# Fitting a nanobody to a bacterial NUDIX hydrolase

A phenylalanine, set in a loop between a lysine and an aspartate, was the landmark of the site on this bacterial NUDIX hydrolase. All structures and binding effects described here came from computational prediction, not from laboratory measurement.

Target: MQPKWLDWAQKLQAIAQNGLAFTENPFDVERFEKISQIAAEIIATHTDTEPSFISDLFAGDVGYATPKIDVRGAVFRDNKILLVQEKFDGLWTLPGGWADIGESPSEAVTKEVFEESGYKTRAVKLLAVYDRIKQGHPPFPYHLYKLFFLCEITGGTPTTSLETDAVEFFAEDEIPELSFDRVLPQQIKRLFTHYRHPDLPTDFD

Starting nanobody: QLQLVESGGGLVQAGGSMRLSCAASRNIGNYDMGWHRQAPGKQRELVAKIFMSSTTYADSVKGRFTISRDNTKNTVYLQMNSLKVEDTAVYYCAANPISNSKGYWGQGTQVTVSS

This is the structural model for those sequences.
Amino acid sequence: MQPKWLDWAQKLQAIAQNGLAFTENPFDVERFEKISQIAAEIIATHTDTEPSFISDLFAGDVGYATPKIDVRGAVFRDNKILLVQEKFDGLWTLPGGWADIGESPSEAVTKEVFEESGYKTRAVKLLAVYDRIKQGHPPFPYHLYKLFFLCEITGGTPTTSLETDAVEFFAEDEIPELSFDRVLPQQIKRLFTHYRHPDLPTDFD
Amino acid sequence: QLQLVESGGGLVQAGGSMRLSCAASRNIGNYDMGWHRQAPGKQRELVAKIFMSSTTYADSVKGRFTISRDNTKNTVYLQMNSLKVEDTAVYYCAANPISNSKGYWGQGTQVTVSS
Repeated sequence: MQPKWLDWAQKLQAIAQNGLAFTENPFDVERFEKISQIAAEIIATHTDTEPSFISDLFAGDVGYATPKIDVRGAVFRDNKILLVQEKFDGLWTLPGGWADIGESPSEAVTKEVFEESGYKTRAVKLLAVYDRIKQGHPPFPYHLYKLFFLCEITGGTPTTSLETDAVEFFAEDEIPELSFDRVLPQQIKRLFTHYRHPDLPTDFD
Repeated sequence: QLQLVESGGGLVQAGGSMRLSCAASRNIGNYDMGWHRQAPGKQRELVAKIFMSSTTYADSVKGRFTISRDNTKNTVYLQMNSLKVEDTAVYYCAANPISNSKGYWGQGTQVTVSS
């Protein structure tokens, strides 16, 4: 659950962005631009940030406003899940990231798993689709859906990158400190449940 | 793609103050920004990080160091007060994108605290 000021700002920005995507009426354009500026001012005020900084973030997303898609790979071996350690803060996460335009969800997740861990995989099952807002992640300006895929190893070797310190498999009772912006402990626990019970239908909220 | 350049390091007496700067080559709004340090013979450690208004500090520097940013200059600062000899290290600016785990690092700036 996120603060109301962030929820309101995200909604105002989405309304403005949608209006701008479809109107040619110059008076409506002016109205939607003002709404977008107000949304940016709300966030800036609550974050001690300049409104222009937030406006620049919003300007990077044009057309009909939709949630961003985050894909995460669950790779299991010997009853352990693959995690990667970020150099930035030493915290652990599932390999993944935002899907790029032109990628299917399975292409996005297998690419991210390879780039971050060195393992080549095949996405074999969609385990969960979660609304990031409902999951209890820290507040964030963009709205995300998080897609969790079961990925099976087909090759590669474990490889750190310039951005990751370690690539390692962990047992369910040995999960290290996680990056809560990217993955939550209850999500990992749920992925292990899917691993143990392969007939469970995909989770969604 | 993102380049980070630290400045402001040097020699300072214990009890003194110093401000480090990290200039980014592009907009930093989509990044967690942070400062790390590595003392001789030690592992690199997170000193402070900032995203929007949320800040986090290592216990060893709480109350003495302050991370901040100037969004109009794409610059992150580390204000270091009440410096101790144990703060001697190479200090690195780091950026971690919110969209993935592919972080960026500066080349570092030396801070030396003399007794």

Numbering runs sequentially along each chain, without an antibody scheme. The landmark, target F88, lay against binder D32, H36, K49, A94, N96 and W105. The binder's CDR2 met target T47, D89 and F140, while CDR3 reached target W98, R182 and the acidic E86, E115 and E163. Each step changed the reference, meaning the best design so far.

## Step 1: G34S + S101E + K102D

Once these changes were introduced, the predicted interaction weakened sharply. Binder S101 had hydrogen-bonded to target E86, K102 had formed a salt bridge with target E115, and framework G34 had grazed target F88. The variant could not be placed reliably. Two new carboxylates plausibly repelled the acidic patch, although no change was isolated.

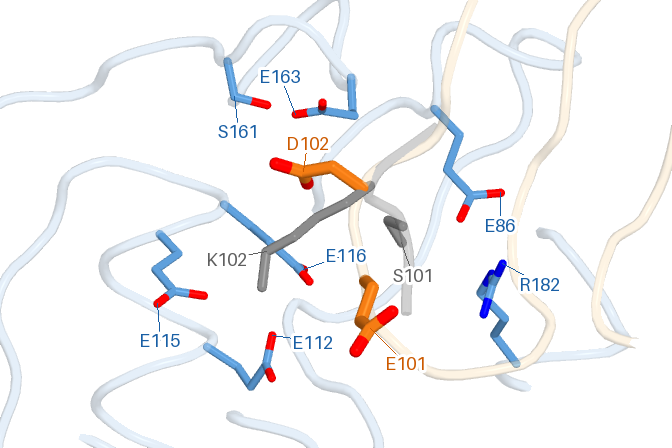
S101E and K102D near target E86, E115 and E163, with old side chains gray, new ones orange and target residues blue. Dashes in these pictures mark polar contacts in a single prediction; a bond that most other predictions lack is treated as absent in the text.

## Step 2: G34F + M52H + S53N

This combination greatly reduced predicted binding. In CDR2, M52 had rested on target T47 and P141, and S53 on T47. No dependable pose emerged. More polar character at binder position 52, or a ring at 34 crowding target F88, may have been responsible.

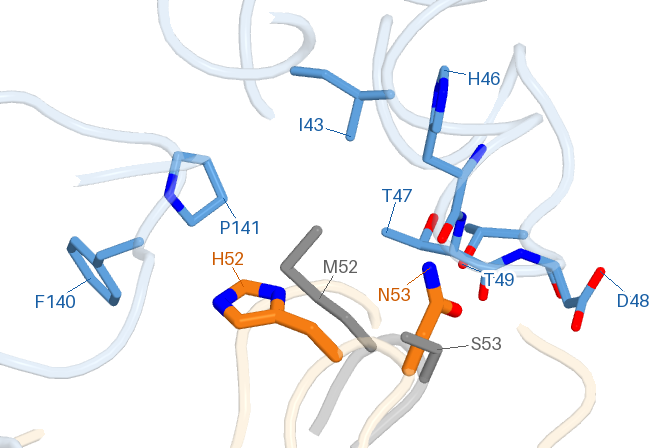
M52H and S53N beside target T47 and P141.

## Step 3: K102L

Compared with the reference, the binder carrying K102L lost predicted affinity. The CDR3 lysine had paired with target E115 and lain against E163. Leucine cannot form a salt bridge, and that loss, uncompensated, probably mattered, though the variant's placement was uncertain.

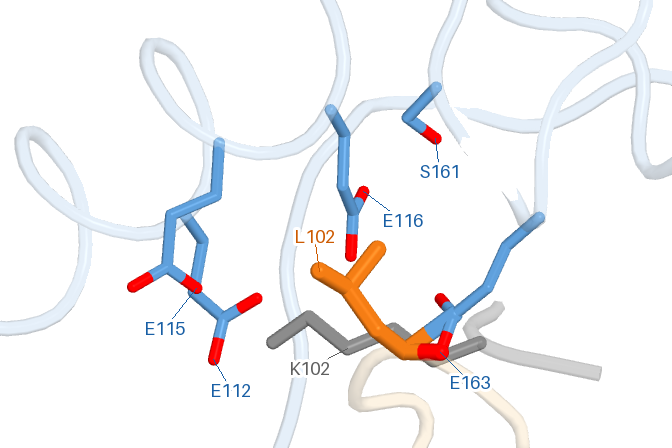
K102L near target E115 and E163.

## Step 4: N27G + G34R + S53R

With these changes, the modelled interaction became much weaker. Binder N27, in CDR1, had only brushed target F53 and D56. The arginines replaced small residues beside target F88 and T47, so crowding was a possible cause, but there was no trustworthy pose to check.

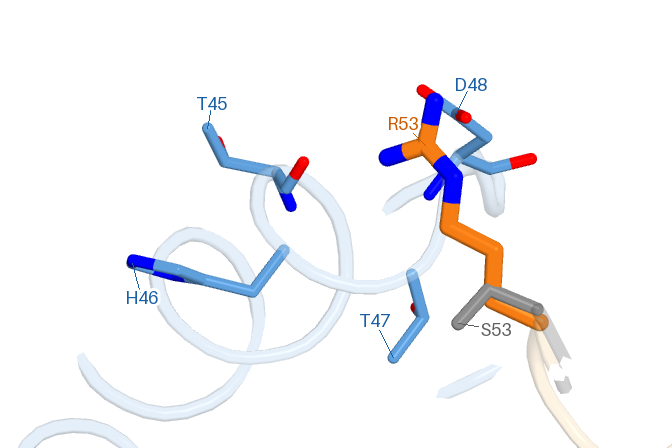
S53R near target H46, T47 and D48.

## Step 5: S53Y + N96F + K102P

This set cut predicted binding severely. It removed the CDR3 side chains that had bonded to target E86 and E115, and put a large ring at the position facing target T47. Proline may also have distorted the loop, but the complex was too uncertain to separate these effects.

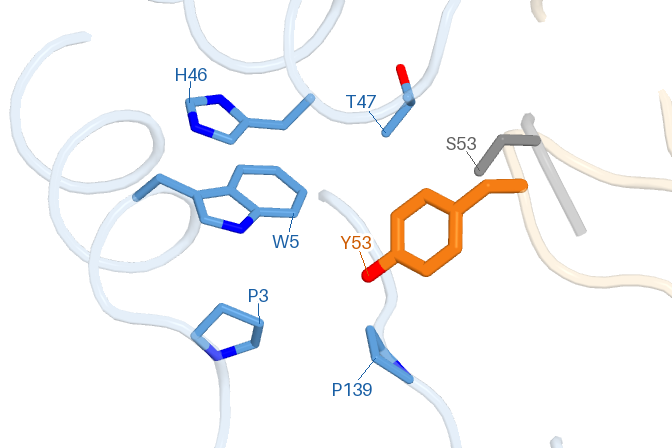
S53Y with target H46, T47 and P139.

## Step 6: D32F + F51M + G103H

Relative to the reference, this variant showed essentially unchanged predicted affinity and was not kept. Binder F32 retained target F88 and packed against D181, where aspartate had faced a like charge. Binder H103 reached target K87, E163 and the L162 backbone. However, binder M51 gave up target P141, and K102 lost its bridge to target E115. Gains and losses may have cancelled.

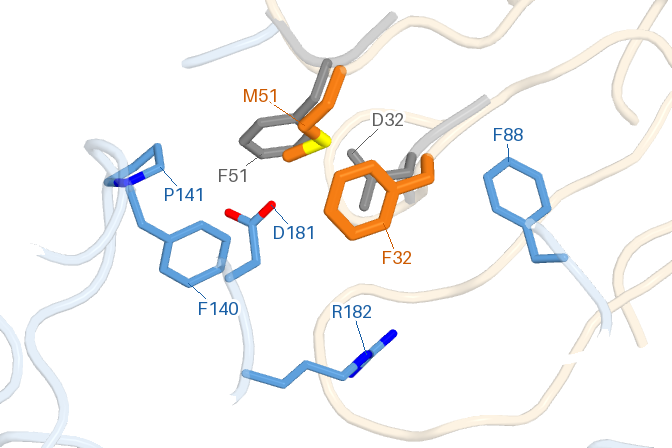
D32F and F51M with target F88, F140, P141 and D181.

## Step 7: I98Q + S99W + G103H

After these CDR3 changes, the computed interaction weakened. Binder I98 had packed against target F140 and Y142, and S99 had shared a backbone hydrogen bond with target W98. The new arrangement was unresolved, but polar glutamine may have suited the aromatic patch poorly.

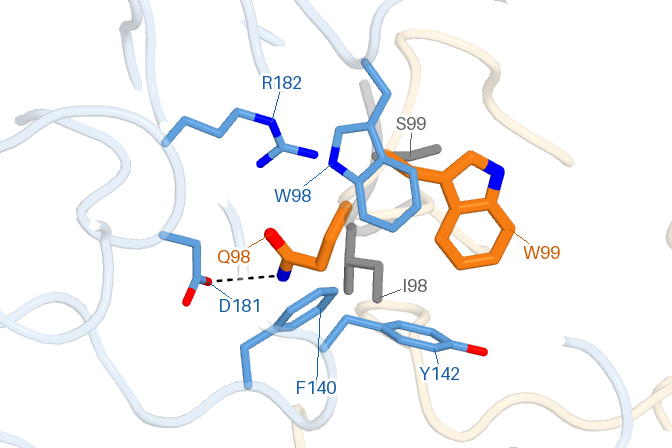
I98Q and S99W near target W98, F140 and Y142.

## Step 8: N96R + K102L + G103T

Together these changes boosted predicted binding, and all three entered the reference. Where binder N96 had hydrogen-bonded to target E86, arginine formed salt bridges with both E86 and D89, despite the positive target R182 nearby. Binder L102 traded the bridge to target E115 for packing against L162 and E163. Binder T103 touched target F88 and hydrogen-bonded to its backbone. Since K102L alone had been unfavorable, its companions probably compensated for it or altered its surroundings.

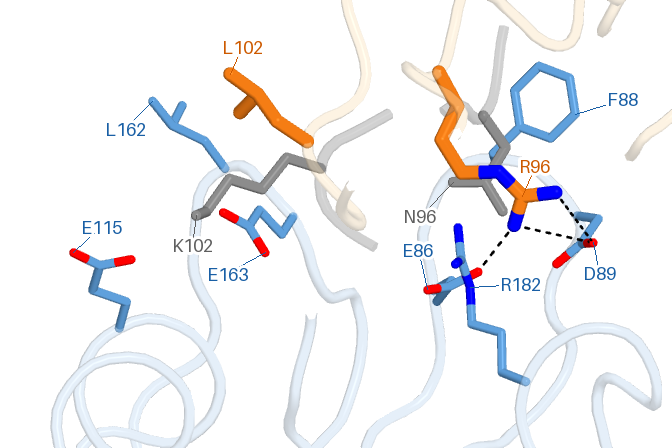
N96R and K102L with target E86, D89, L162 and E163.

## Step 9: R96D + P97E + S99N

Against the new reference, this binder showed a large loss of predicted affinity. No reliable pose was found. Reversing the charge at binder position 96 presumably turned attraction to target E86 and D89 into repulsion, although the changes beside target R182 and W98 could have contributed.

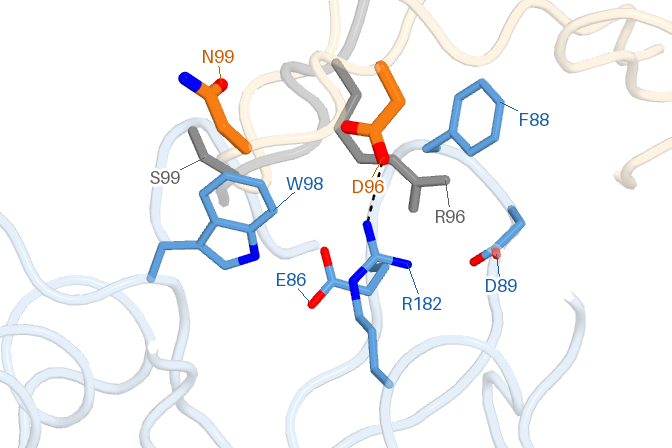
R96D and S99N near target E86, D89 and W98.

## Step 10: S101R

Once S101R was introduced, the predicted interaction weakened. The serine's hydrogen bond to target E86 gave way to salt bridges with target D100 and E112 and a bond to the W98 backbone. Yet the arginine approached target K111, the pose shifted, and binder T103 stopped packing against target F88. The new charge pairs apparently did not repay the disturbance.

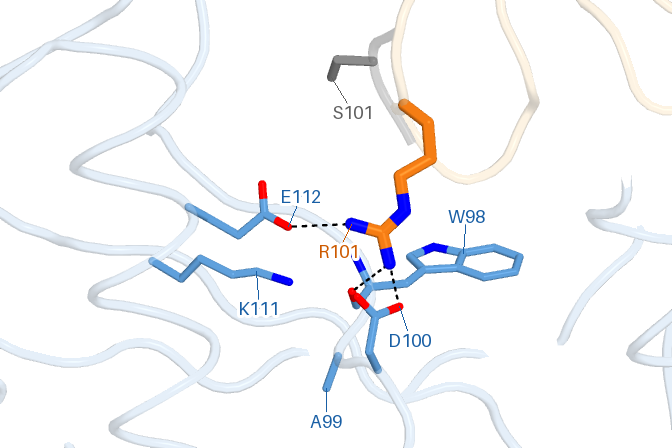
S101R with target W98, D100, K111 and E112.

## Step 11: S53I + I98L + N100I

These changes markedly reduced modelled binding. Binder S53 had hydrogen-bonded to the backbone of target T47, which an isoleucine side chain cannot do. Binder I98 had met target F140 and Y142, and the N100 backbone had bonded to target R182. Without a credible pose, the cause remained open.

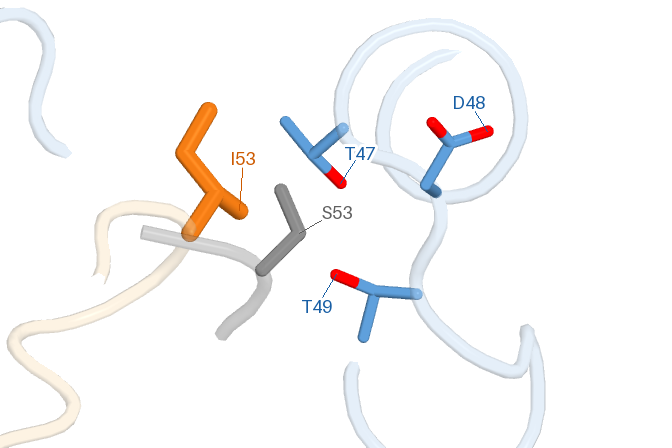
S53I beside target T47, D48 and T49.

## Step 12: D32Y + F51Y + S53G

Compared with the reference, this variant gained predicted affinity, and its changes were carried forward. In CDR1, Y32 kept target F88 and added contact with D181. Binder Y51 stayed on target F140, while G53 bonded to target T47 and T49 using backbone alone. Elsewhere, binder M52 reached target T49, and framework R69 paired with target E50. Removing a negative charge and letting CDR2 settle closer may both have helped.

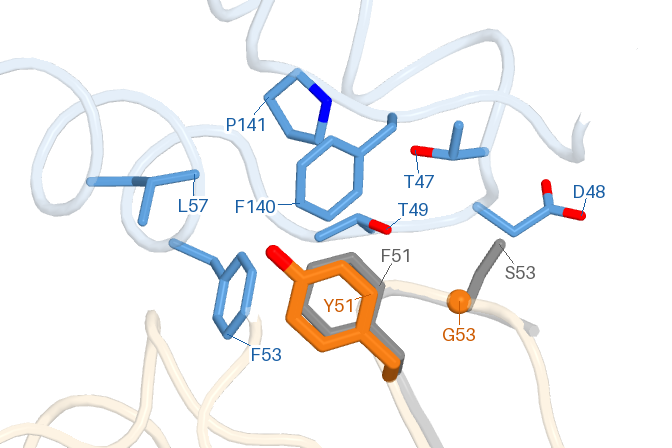
S53G and F51Y with target T47, T49 and F140.

## Step 13: G34K + Y51W + G53D

With this trio in place, the predicted interaction weakened drastically. The binder's glycines beside target F88 and T47 acquired charged side chains, and the ring facing target F140 grew. Crowding was a reasonable inference, though the variant had no well-defined placement.

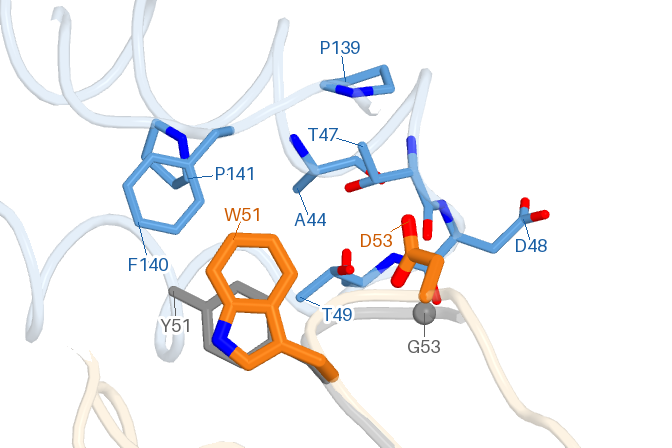
Y51W and G53D near target T47, D48 and F140.

## Step 14: G29A

In this binder, G29A improved predicted binding and joined the reference. The CDR1 glycine had scarcely reached target F53 and L57, whereas alanine packed against both and against D56. One methyl group seemed to fill a small gap along the target helix.

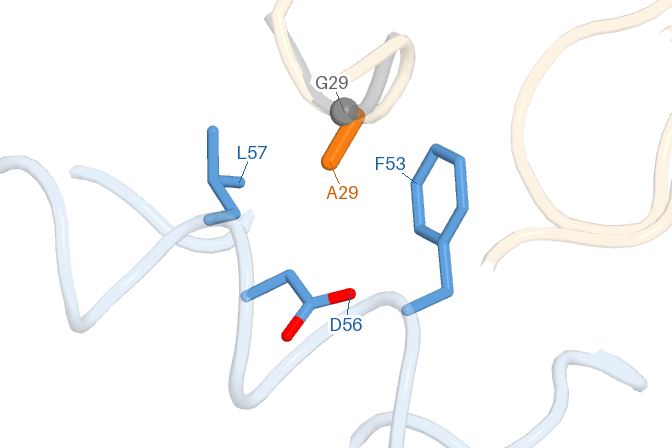
G29A with target F53, D56 and L57.

## Step 15: K49R

Relative to the reference, the K49R binder showed lower predicted affinity. Like the CDR2 lysine, arginine touched target F88 and D89 and formed a salt bridge with D89. The contacts did not explain the difference.

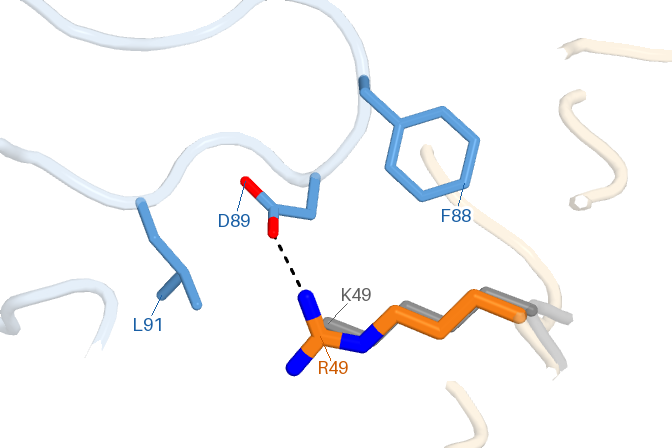
K49R beside target F88, D89 and L91.

## Step 16: K49N

Once K49N was made, the computed interaction weakened. Asparagine still touched target F88 but lost D89, and binder L102 slipped off target L162. The short, neutral side chain probably could not replace the lysine's salt bridge.

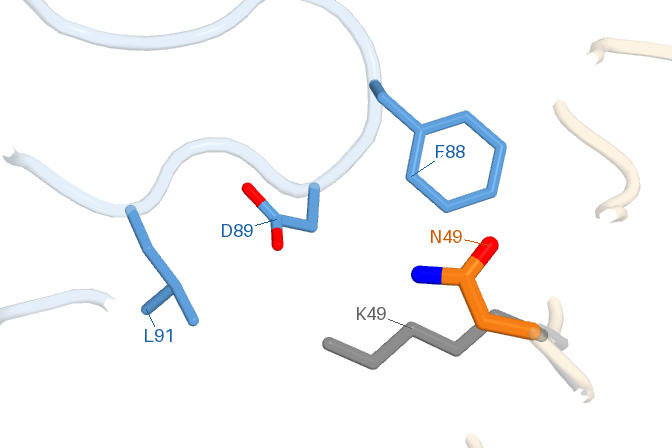
K49N beside target F88, D89 and L91.

## The resulting design

The best design, reached in step 14, carried G29A + D32Y + F51Y + S53G + N96R + K102L + G103T. It was predicted to bind far better than the start, with a confidently modelled interface.

Final nanobody: QLQLVESGGGLVQAGGSMRLSCAASRNIANYYMGWHRQAPGKQRELVAKIYMGSTTYADSVKGRFTISRDNTKNTVYLQMNSLKVEDTAVYYCAARPISNSLTYWGQGTQVTVSS

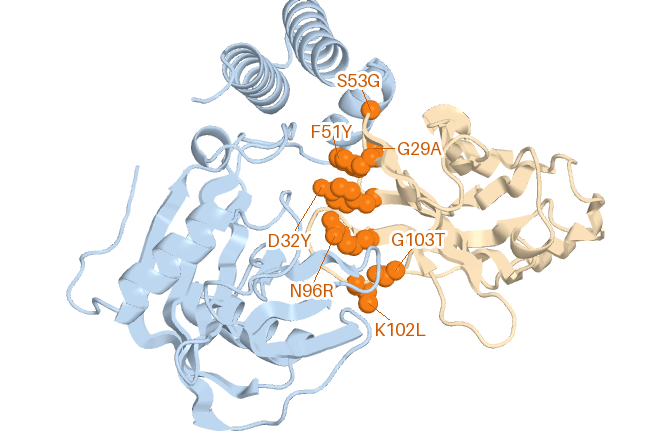
The whole complex, with the target pale blue, the binder pale orange and side chains that differ from the start as orange spheres.

The predictions favored a binder that surrounded target F88, here with Y32, H36, K49, A94, R96 and T103, and answered the neighboring acids. Lysine at binder position 49 suited target D89 better than arginine or asparagine did, while binder R96 and a small hydrogen-bonding S101 served target E86.

They also favored closely fitted packing: binder A29 on the target's F53 helix, Y51 and I98 on target F140, M52 on target T47 and P141, and L102 on target L162. Among the retained changes, only G29A was shown to help alone, and leucine at 102 was favored only alongside R96 and T103.

The predictions argued against acidic CDR3 residues facing the target's glutamates, a long side chain at binder position 101, and added bulk at binder positions 34 and 53, although the evidence on acids and on those two glycine sites came entirely from combined changes.